Antibody Fv design against 2,4-dihydroxyhept-2-ene-1,7-dioic acid aldolase

The binder covered a largely helical surface, with adjoining loops, on 2,4-dihydroxyhept-2-ene-1,7-dioic acid aldolase from Planktotalea frisia. Every structure and binding effect described here was predicted by computation, not measured.

Target sequence, possibly a single domain: MKAIASFPTHSANRYLAQLCDHFGRKIKAEHGDAKGSIEFSFGRCQLTASDSDLEILAQADDQTRLDQVIGILTSHLERFAFRENPFLDWQKIETNQPT

Starting Fv: VH: QVQLQQPGTDLVKPGASVKLSCKASGYSIIEFDMHWVKQRPGQGLEWIGNIHPYDDYINQNEKFKNKATLTVDKSSSTAYMHLSSLTSEDSAVYYCAIRGSRVLYWGQGTTLTVSS VL: DIVMTQSQKFMSTSVGDRVSVTCKASQNIGDNLAWYQQKPGQSPKALIYSASRRHSGVPDRFTGSGSGTDFTLTISDVQSEDLTEYFCEQYYDNRLTFGGGTKLEIK

The two are predicted to dock like this:
Amino acid sequence: MKAIASFPTHSANRYLAQLCDHFGRKIKAEHGDAKGSIEFSFGRCQLTASDSDLEILAQADDQTRLDQVIGILTSHLERFAFRENPFLDWQKIETNQPT
Amino acid sequence: QVQLQQPGTDLVKPGASVKLSCKASGYSIIEFDMHWVKQRPGQGLEWIGNIHPYDDYINQNEKFKNKATLTVDKSSSTAYMHLSSLTSEDSAVYYCAIRGSRVLYWGQGTTLTVSS
Amino acid sequence: DIVMTQSQKFMSTSVGDRVSVTCKASQNIGDNLAWYQQKPGQSPKALIYSASRRHSGVPDRFTGSGSGTDFTLTISDVQSEDLTEYFCEQYYDNRLTFGGGTKLEIK
Repeated sequence: MKAIASFPTHSANRYLAQLCDHFGRKIKAEHGDAKGSIEFSFGRCQLTASDSDLEILAQADDQTRLDQVIGILTSHLERFAFRENPFLDWQKIETNQPT
Repeated sequence: QVQLQQPGTDLVKPGASVKLSCKASGYSIIEFDMHWVKQRPGQGLEWIGNIHPYDDYINQNEKFKNKATLTVDKSSSTAYMHLSSLTSEDSAVYYCAIRGSRVLYWGQGTTLTVSS
Repeated sequence: DIVMTQSQKFMSTSVGDRVSVTCKASQNIGDNLAWYQQKPGQSPKALIYSASRRHSGVPDRFTGSGSGTDFTLTISDVQSEDLTEYFCEQYYDNRLTFGGGTKLEIK
């Protein structure tokens, strides 16, 4: 199952690095070339920074685990980017094809 | 859906300590920051602090740094606030709350009475 | 800390009236302002977020306005169940602070 959100910001690469560095202290997380990834035990995410936007793709095996990935990313971004009043409007992607 | 269950009352003596609980259900506790708020009769609402249950990331009101200690037991989906050296000024309703959909969802509150 | 001030502790009104509750922040908080209703013996319930957006299930008679430092909750066509207490909350800096509350009473 997948969900995607974007956060309009001119500091996208800084927040991407901040998220990856924060989680990377304890779990596998990498970033470079305006892209990043974080590997939770219950799911994962991919981050892409442009000059004006931070895009986050969250993935997990079920809705409960997906909500955990979404919740953790959203609540940490809100702490890191509080001066910009971040809002992540997460959209489900109904493209999960097991066959 | 989302529920934050708190015991309704607790009665303790001055000088003692108490551990207030907040059990989360209807969501995974690691999704959101857990906030704690104090309300004395006629005194309004006072933020004590928050803890992120995933990584124990704490922000706390300086007024409460020597009064309140925030913890989480992820396995029981329960957040705790330990209050030490209780006085009559600690008699209040204590709420836990999470921010979902840009608003706080509140527990029912625990009425703590510190009485001789 | 960001201080939230509700200058009127009590306001008298009547069923059917229009009443405005004010809240002032000690610094610019943008639209990071929520309004809550609290009935006696109950926990707070959300009314408004982002200064002006109604939370799901909140009647249309509740409207929020303002930004920066000056905020208003307006109740049109006041109902008897609205005669209770209202708090503002700032969440600008993830260190929440609340207004002192305003109680609406029957005139």

Numbering is sequential along each chain. Binder residues carry VH or VL, and unprefixed residues are the target's. Each step was made on, and compared with, the best design so far, called the template.

Step 1 was VH E31M + VH G100Y. The CDR-H1 glutamate lay against D67 and Q68, while the CDR-H3 glycine had no steady contact. Predicted affinity was higher, and this became the template. The methionine touched D67 and G71 and kept the backbone hydrogen bond to S75; the tyrosine made no steady contact. Removing a negative charge beside D67 may have helped, though neither substitution was tested alone.

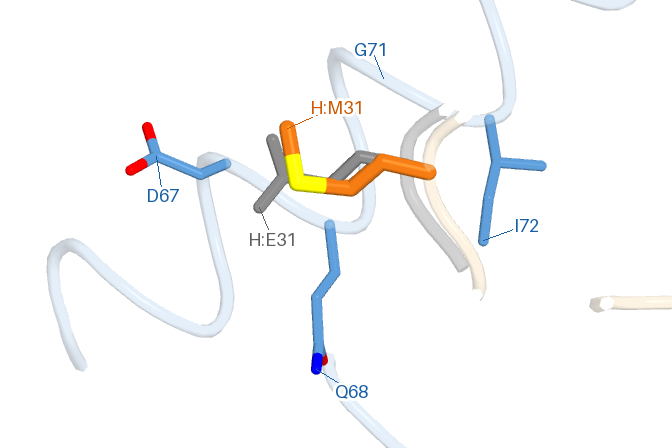
VH E31M near D67, Q68, G71 and I72, with the old side chain gray, the new one orange and target residues blue. These views use one predicted model apiece and draw its polar contacts as dashes; the text follows the consensus of the predictions, so the two can differ.

Step 2, VH S101Q, replaced a CDR-H3 serine with no lasting hold on the target. The predicted effect was positive, and the substitution was kept. The glutamine had no steady partner either, so the contacts did not explain the gain.

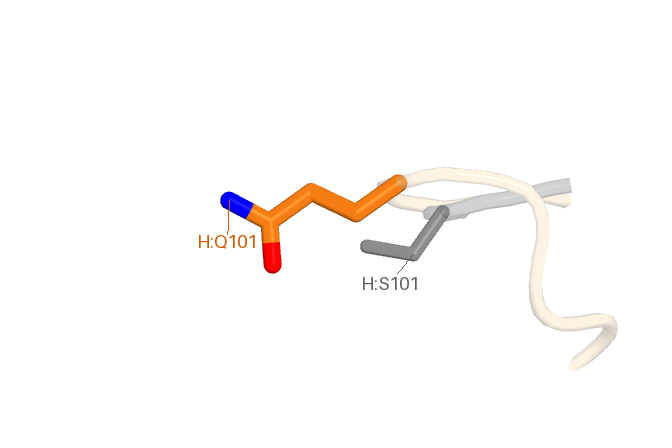
VH S101Q, with no target residue close enough to draw.

Step 3 combined VH R102Y + VL N32K. The CDR-H3 arginine rested on F87, and the CDR-L1 asparagine hydrogen-bonded to N85. Predicted affinity was lower, so the template stayed. Both new residues kept those partners, and the tyrosine bonded to the P86 backbone, but VL D31 lost its hydrogen bond to N85. The longer lysine may have disturbed that polar arrangement.

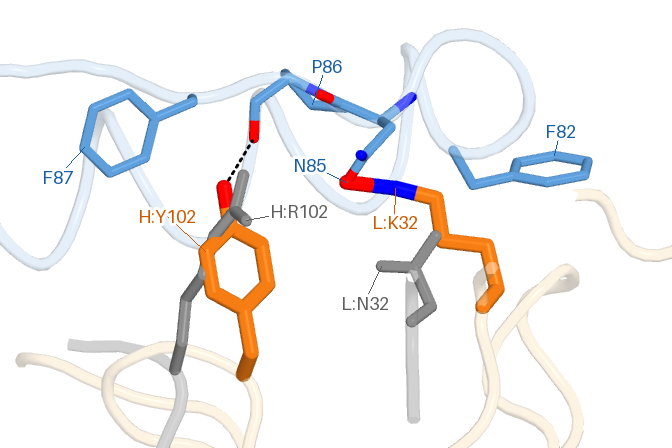
VH R102Y + VL N32K near F82, N85, P86 and F87.

Step 4 made VH H52Y + VH Y54W + VL N94L. In CDR-H2, the histidine bonded to S75 and touched H76, and the tyrosine sat among F23, F40, F42 and I72. The CDR-L3 asparagine had no steady partner. Predicted affinity was higher, and all three were carried forward. VH Y52 lay along S75, H76 and R79. VH W54 met H22, F23, K26, I27 and I72, with a backbone hydrogen bond to K26, and VL L94 reached F82. Together they probably buried enough nonpolar surface to outweigh contacts lost by VH S28 and VH I30.

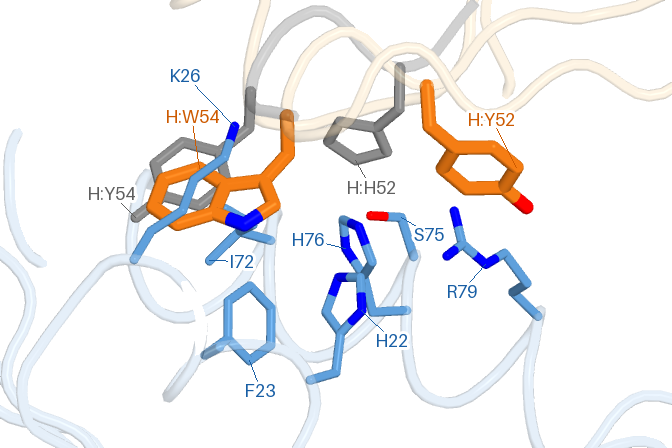
VH Y54W + VH H52Y near H22, F23, K26, I72, S75, H76 and R79.

Step 5, VH R99K + VL R95P, changed arginines in CDR-H3 and CDR-L3, neither in steady contact with the target. The predicted effect was positive, giving a new template. The replacements made no steady contact themselves, but VH Y100 and VH Q101 now touched T74, and VH Q101 gained a backbone hydrogen bond to E78. The benefit was probably indirect, through the positioning of CDR-H3.

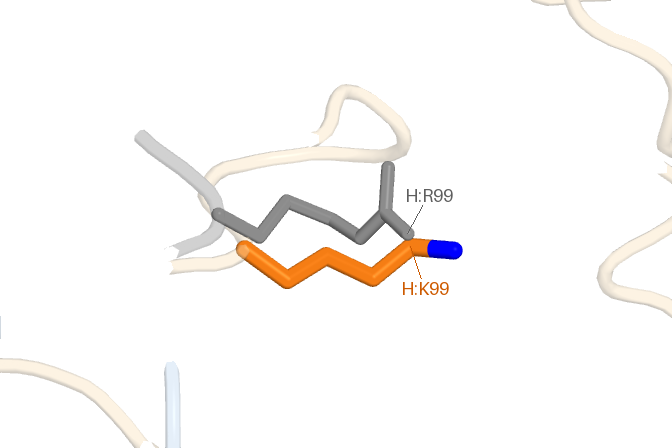
VH R99K, with no target residue within drawing range.

Step 6 tried VH F32H + VH D55E + VL Y91M. The phenylalanine covered G71, the aspartate touched H22 and formed a salt bridge with R79, and the tyrosine leaned on N85. Predicted affinity came out lower, and the set was dropped. The glutamate kept the bridge and bonded to H22 and H76, but VH W54 lost those two partners and its bond to K26. The histidine only grazed S75, and the methionine F82. The new hydrogen bonds apparently could not repay the lost packing.

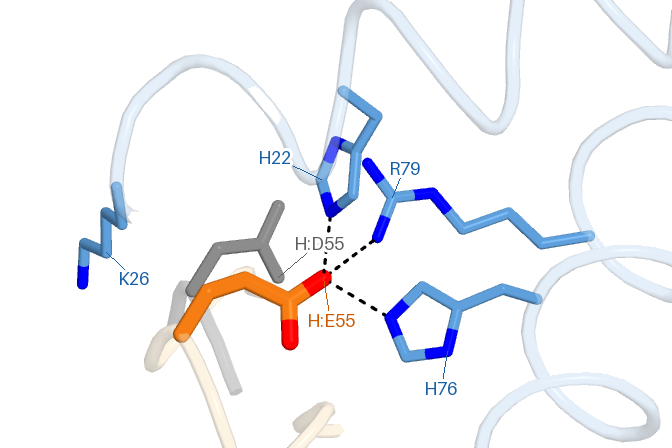
VH D55E near H22, K26, H76 and R79.

Step 7 was VL Y49L, at a framework tyrosine touching F87. Predicted affinity was about the same, and the template was retained. Leucine also touched F87, as VL R53 now did, suggesting that this contact did not require a ring.

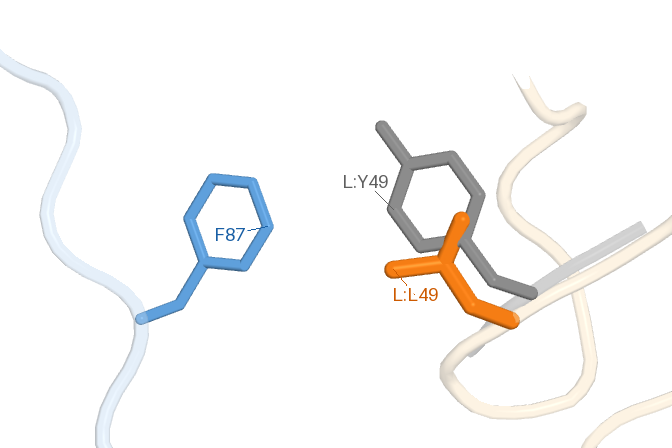
VL Y49L beside F87.

Step 8 brought together VH S28D + VH F32Y + VL D93L. The old residues touched Q68, covered G71 and formed a salt bridge with R83, respectively. The predicted effect was negative, and none was kept. The aspartate bonded to Q68, but the tyrosine only brushed G71 and S75, and the leucine F82 and R83. CDR-H3 lost its T74 and E78 contacts, perhaps because the added hydroxyl fitted poorly against the helix.

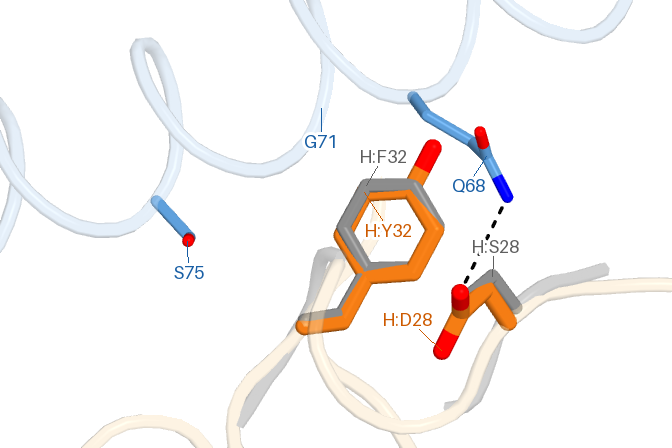
VH F32Y + VH S28D near Q68, G71 and S75.

Step 9, VL D93R, reversed the charge of the CDR-L3 aspartate paired with R83. The predicted effect was neutral, leaving the template unchanged. A positive charge now sat near R83 without evident cost, so the salt bridge probably contributed little.

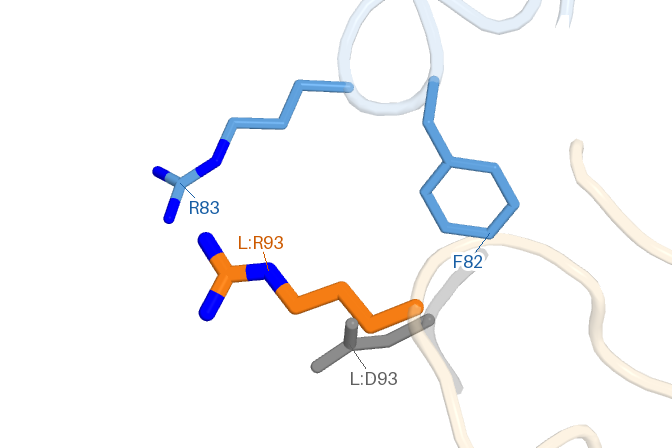
VL D93R near F82 and R83.

In step 10, VH Y52E replaced the tyrosine lying against H76 and R79. Predicted affinity was far lower, and the substitution was discarded. The complex could not be modelled with confidence, so its contacts were unknown. Glutamate might have paired with R79, but the result suggested that a broad ring mattered more here than opposite charge.

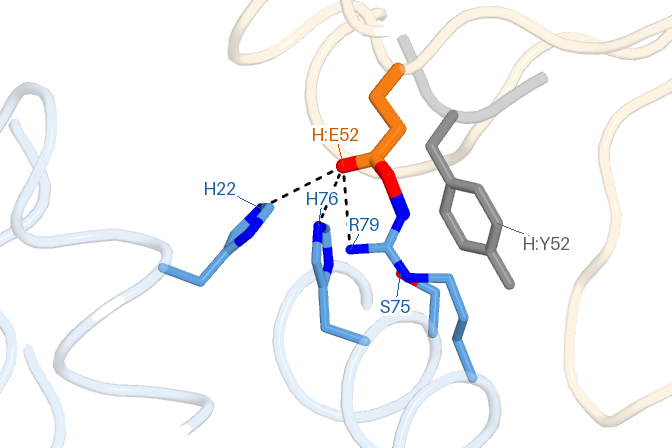
VH Y52E near H22, S75, H76 and R79.

Step 11 paired VH I30V + VH Y52L. The isoleucine touched F42, and the tyrosine H76 and R79. The predicted effect was strongly negative, and the template stood. Valine moved to Q68 and I72, while leucine touched S75, H76 and R79. VH D33 and VH N50 gained polar contacts with R79, but VH M31 lost Q68 and S75, and VH F32 lost G71. Either smaller side chain may have unseated CDR-H1.

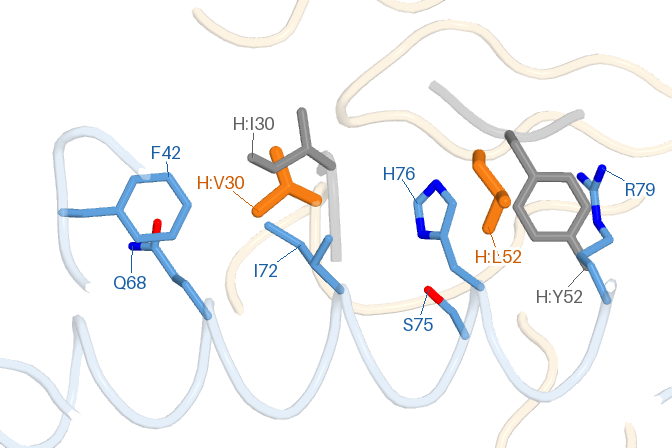
VH Y52L + VH I30V near F42, Q68, I72, S75, H76 and R79.

Step 12 was VH F32S + VH Y57E, replacing rings that lay on G71 and R79. Predicted affinity was lower, so both rings stayed. Glutamate touched R79 without forming a salt bridge, and serine scarcely reached S75. VH Y52 lost H76, and CDR-H3 lost T74. The rings may have supported neighbouring contacts as well as making their own.

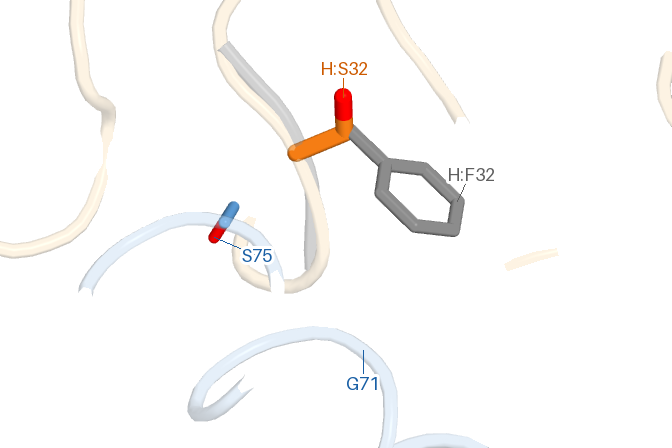
VH F32S near G71 and S75.

Step 13, VH Y57Q + VL Y92P, exchanged one tyrosine resting on R79 and another skimming F82 and R83. The predicted effect was negative, and the pair was set aside. Glutamine still touched R79, and proline met F82 and N85. However, VH Y52 lost H76, VL D93 lost R83 and VL L94 lost F82. Proline may have reshaped CDR-L3, while the H76 loss recurred with both replacements of VH Y57.

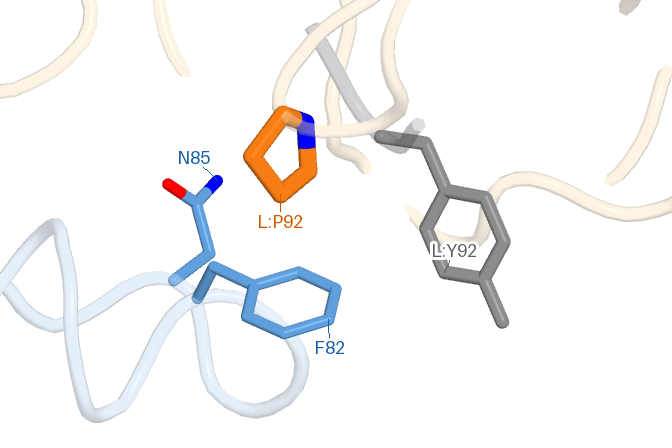
VL Y92P near F82 and N85.

Step 14 combined VH W54F + VL Y49I + VL L94A. The tryptophan spanned H22, F23, K26, I27, I72 and H76, the tyrosine touched F87, and the leucine F82. Predicted affinity was much lower, and none was adopted. Phenylalanine reached only F23, F40 and I72, isoleucine had no steady contact, and alanine hardly met F82. Reduced nonpolar coverage across these sites was the likely cause.

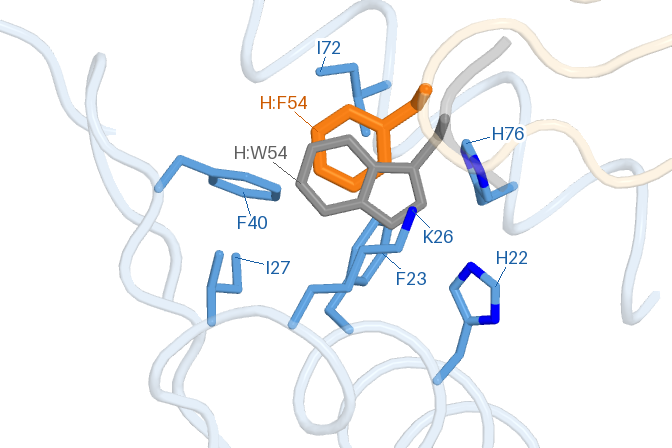
VH W54F near H22, F23, K26, I27, F40, I72 and H76.

Step 15 made VH S28A + VH D55A. The serine touched Q68; the aspartate touched H22 and paired with R79. The predicted effect was strongly negative, and the template was unchanged. No reliable binding arrangement emerged. Losing the charge that partnered R79 was a plausible cause, but it was not isolated.

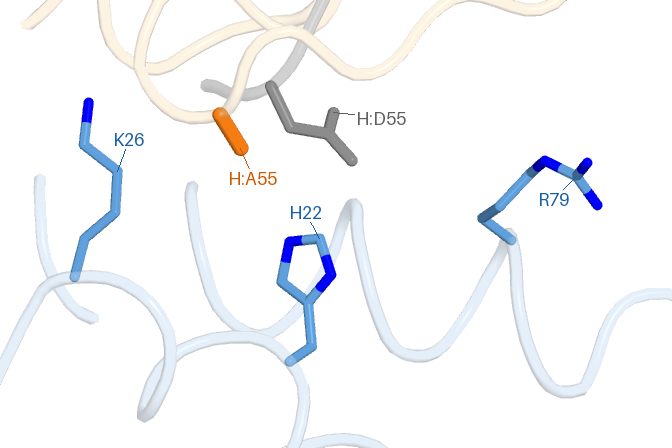
VH D55A near H22, K26 and R79.

Step 16 was VH Y52Q + VL Y49F, at the tyrosines contacting H76 and R79, and F87, respectively. Predicted affinity was far lower, and neither was kept. Glutamine bonded to S75 and touched H76 but not R79, while phenylalanine had no steady contact. Despite new hydrogen bonds from VH S28 and VH D55, contacts with G71 and H22 were lost by VH F32 and VH W54. Polar bonds again seemed a poor exchange for aromatic packing.

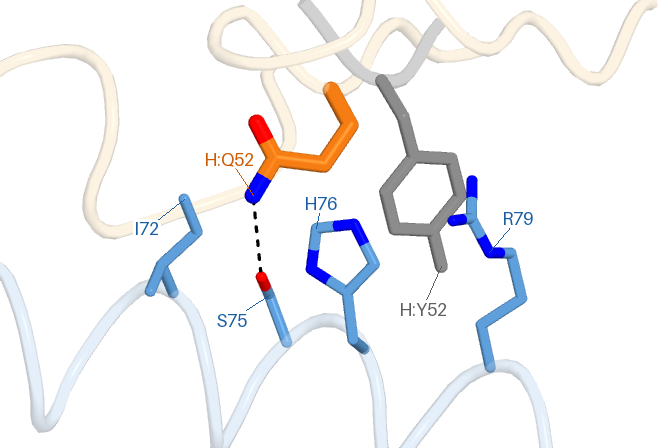
VH Y52Q near I72, S75, H76 and R79.

Step 17 joined VH Y52Q + VH Q101M. The tyrosine lay against H76 and R79. The template's glutamine touched T74, F87 and L88, and hydrogen-bonded to E78 through its own backbone and to the backbone of L88. The predicted effect was strongly negative, so the template remained. The modelled complex was too uncertain to read. Methionine could not replace the side-chain hydrogen bond, though the missing ring at VH 52 might alone have explained the loss.

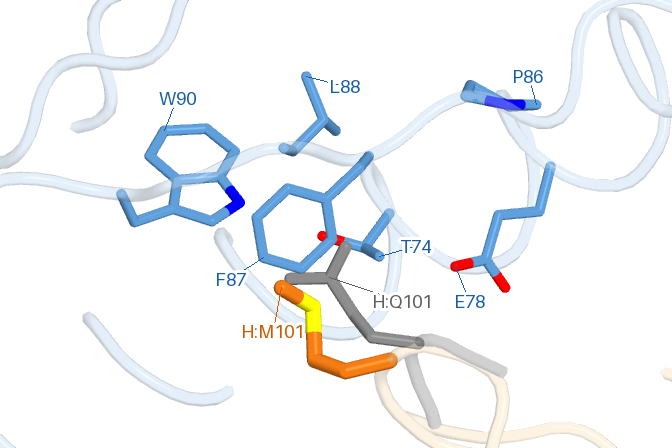
VH Q101M near T74, E78, P86, F87, L88 and W90.

The best design was the template from step 5, with a confidently modelled interface and far higher predicted affinity than the start. It carried VH E31M + H52Y + Y54W + R99K + G100Y + S101Q and VL N94L + R95P.

Final Fv: VH: QVQLQQPGTDLVKPGASVKLSCKASGYSIIMFDMHWVKQRPGQGLEWIGNIYPWDDYINQNEKFKNKATLTVDKSSSTAYMHLSSLTSEDSAVYYCAIKYQRVLYWGQGTTLTVSS VL: DIVMTQSQKFMSTSVGDRVSVTCKASQNIGDNLAWYQQKPGQSPKALIYSASRRHSGVPDRFTGSGSGTDFTLTISDVQSEDLTEYFCEQYYDLPLTFGGGTKLEIK

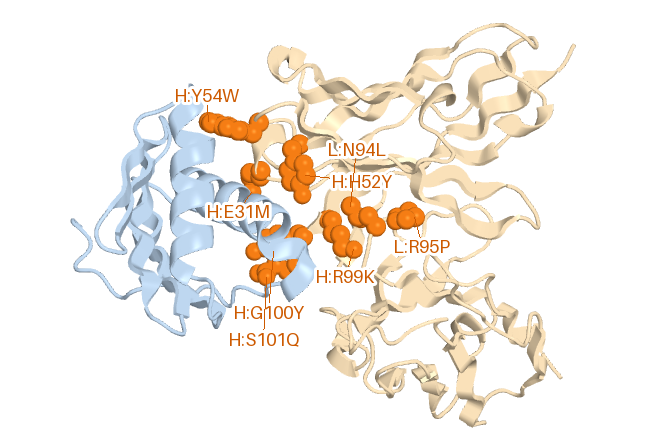
The final complex, with the target pale blue, the binder pale orange and side chains differing from the start as orange spheres.

The predictions favored an interface centred on CDR-H2: tyrosine at VH 52 against H76 and R79, tryptophan at VH 54 across H22, F23, K26, I27 and I72, aspartate at VH 55 pairing with R79, and tyrosine at VH 57 beside it. Around these, they favored methionine at VH 31 near D67, phenylalanine at VH 32 over G71, glutamine at VH 101 reaching T74 and L88, and leucine at VL 94 on F82. Lysine at VH 99 and proline at VL 95 appeared to help indirectly. Most of these preferences came from combined substitutions and remained inferences. VL 49 tolerated leucine, and VL 93 a charge reversal. The predictions argued against removing the ring at VH 52 above all, and against shrinking nonpolar contacts or trading them for extra hydrogen bonds.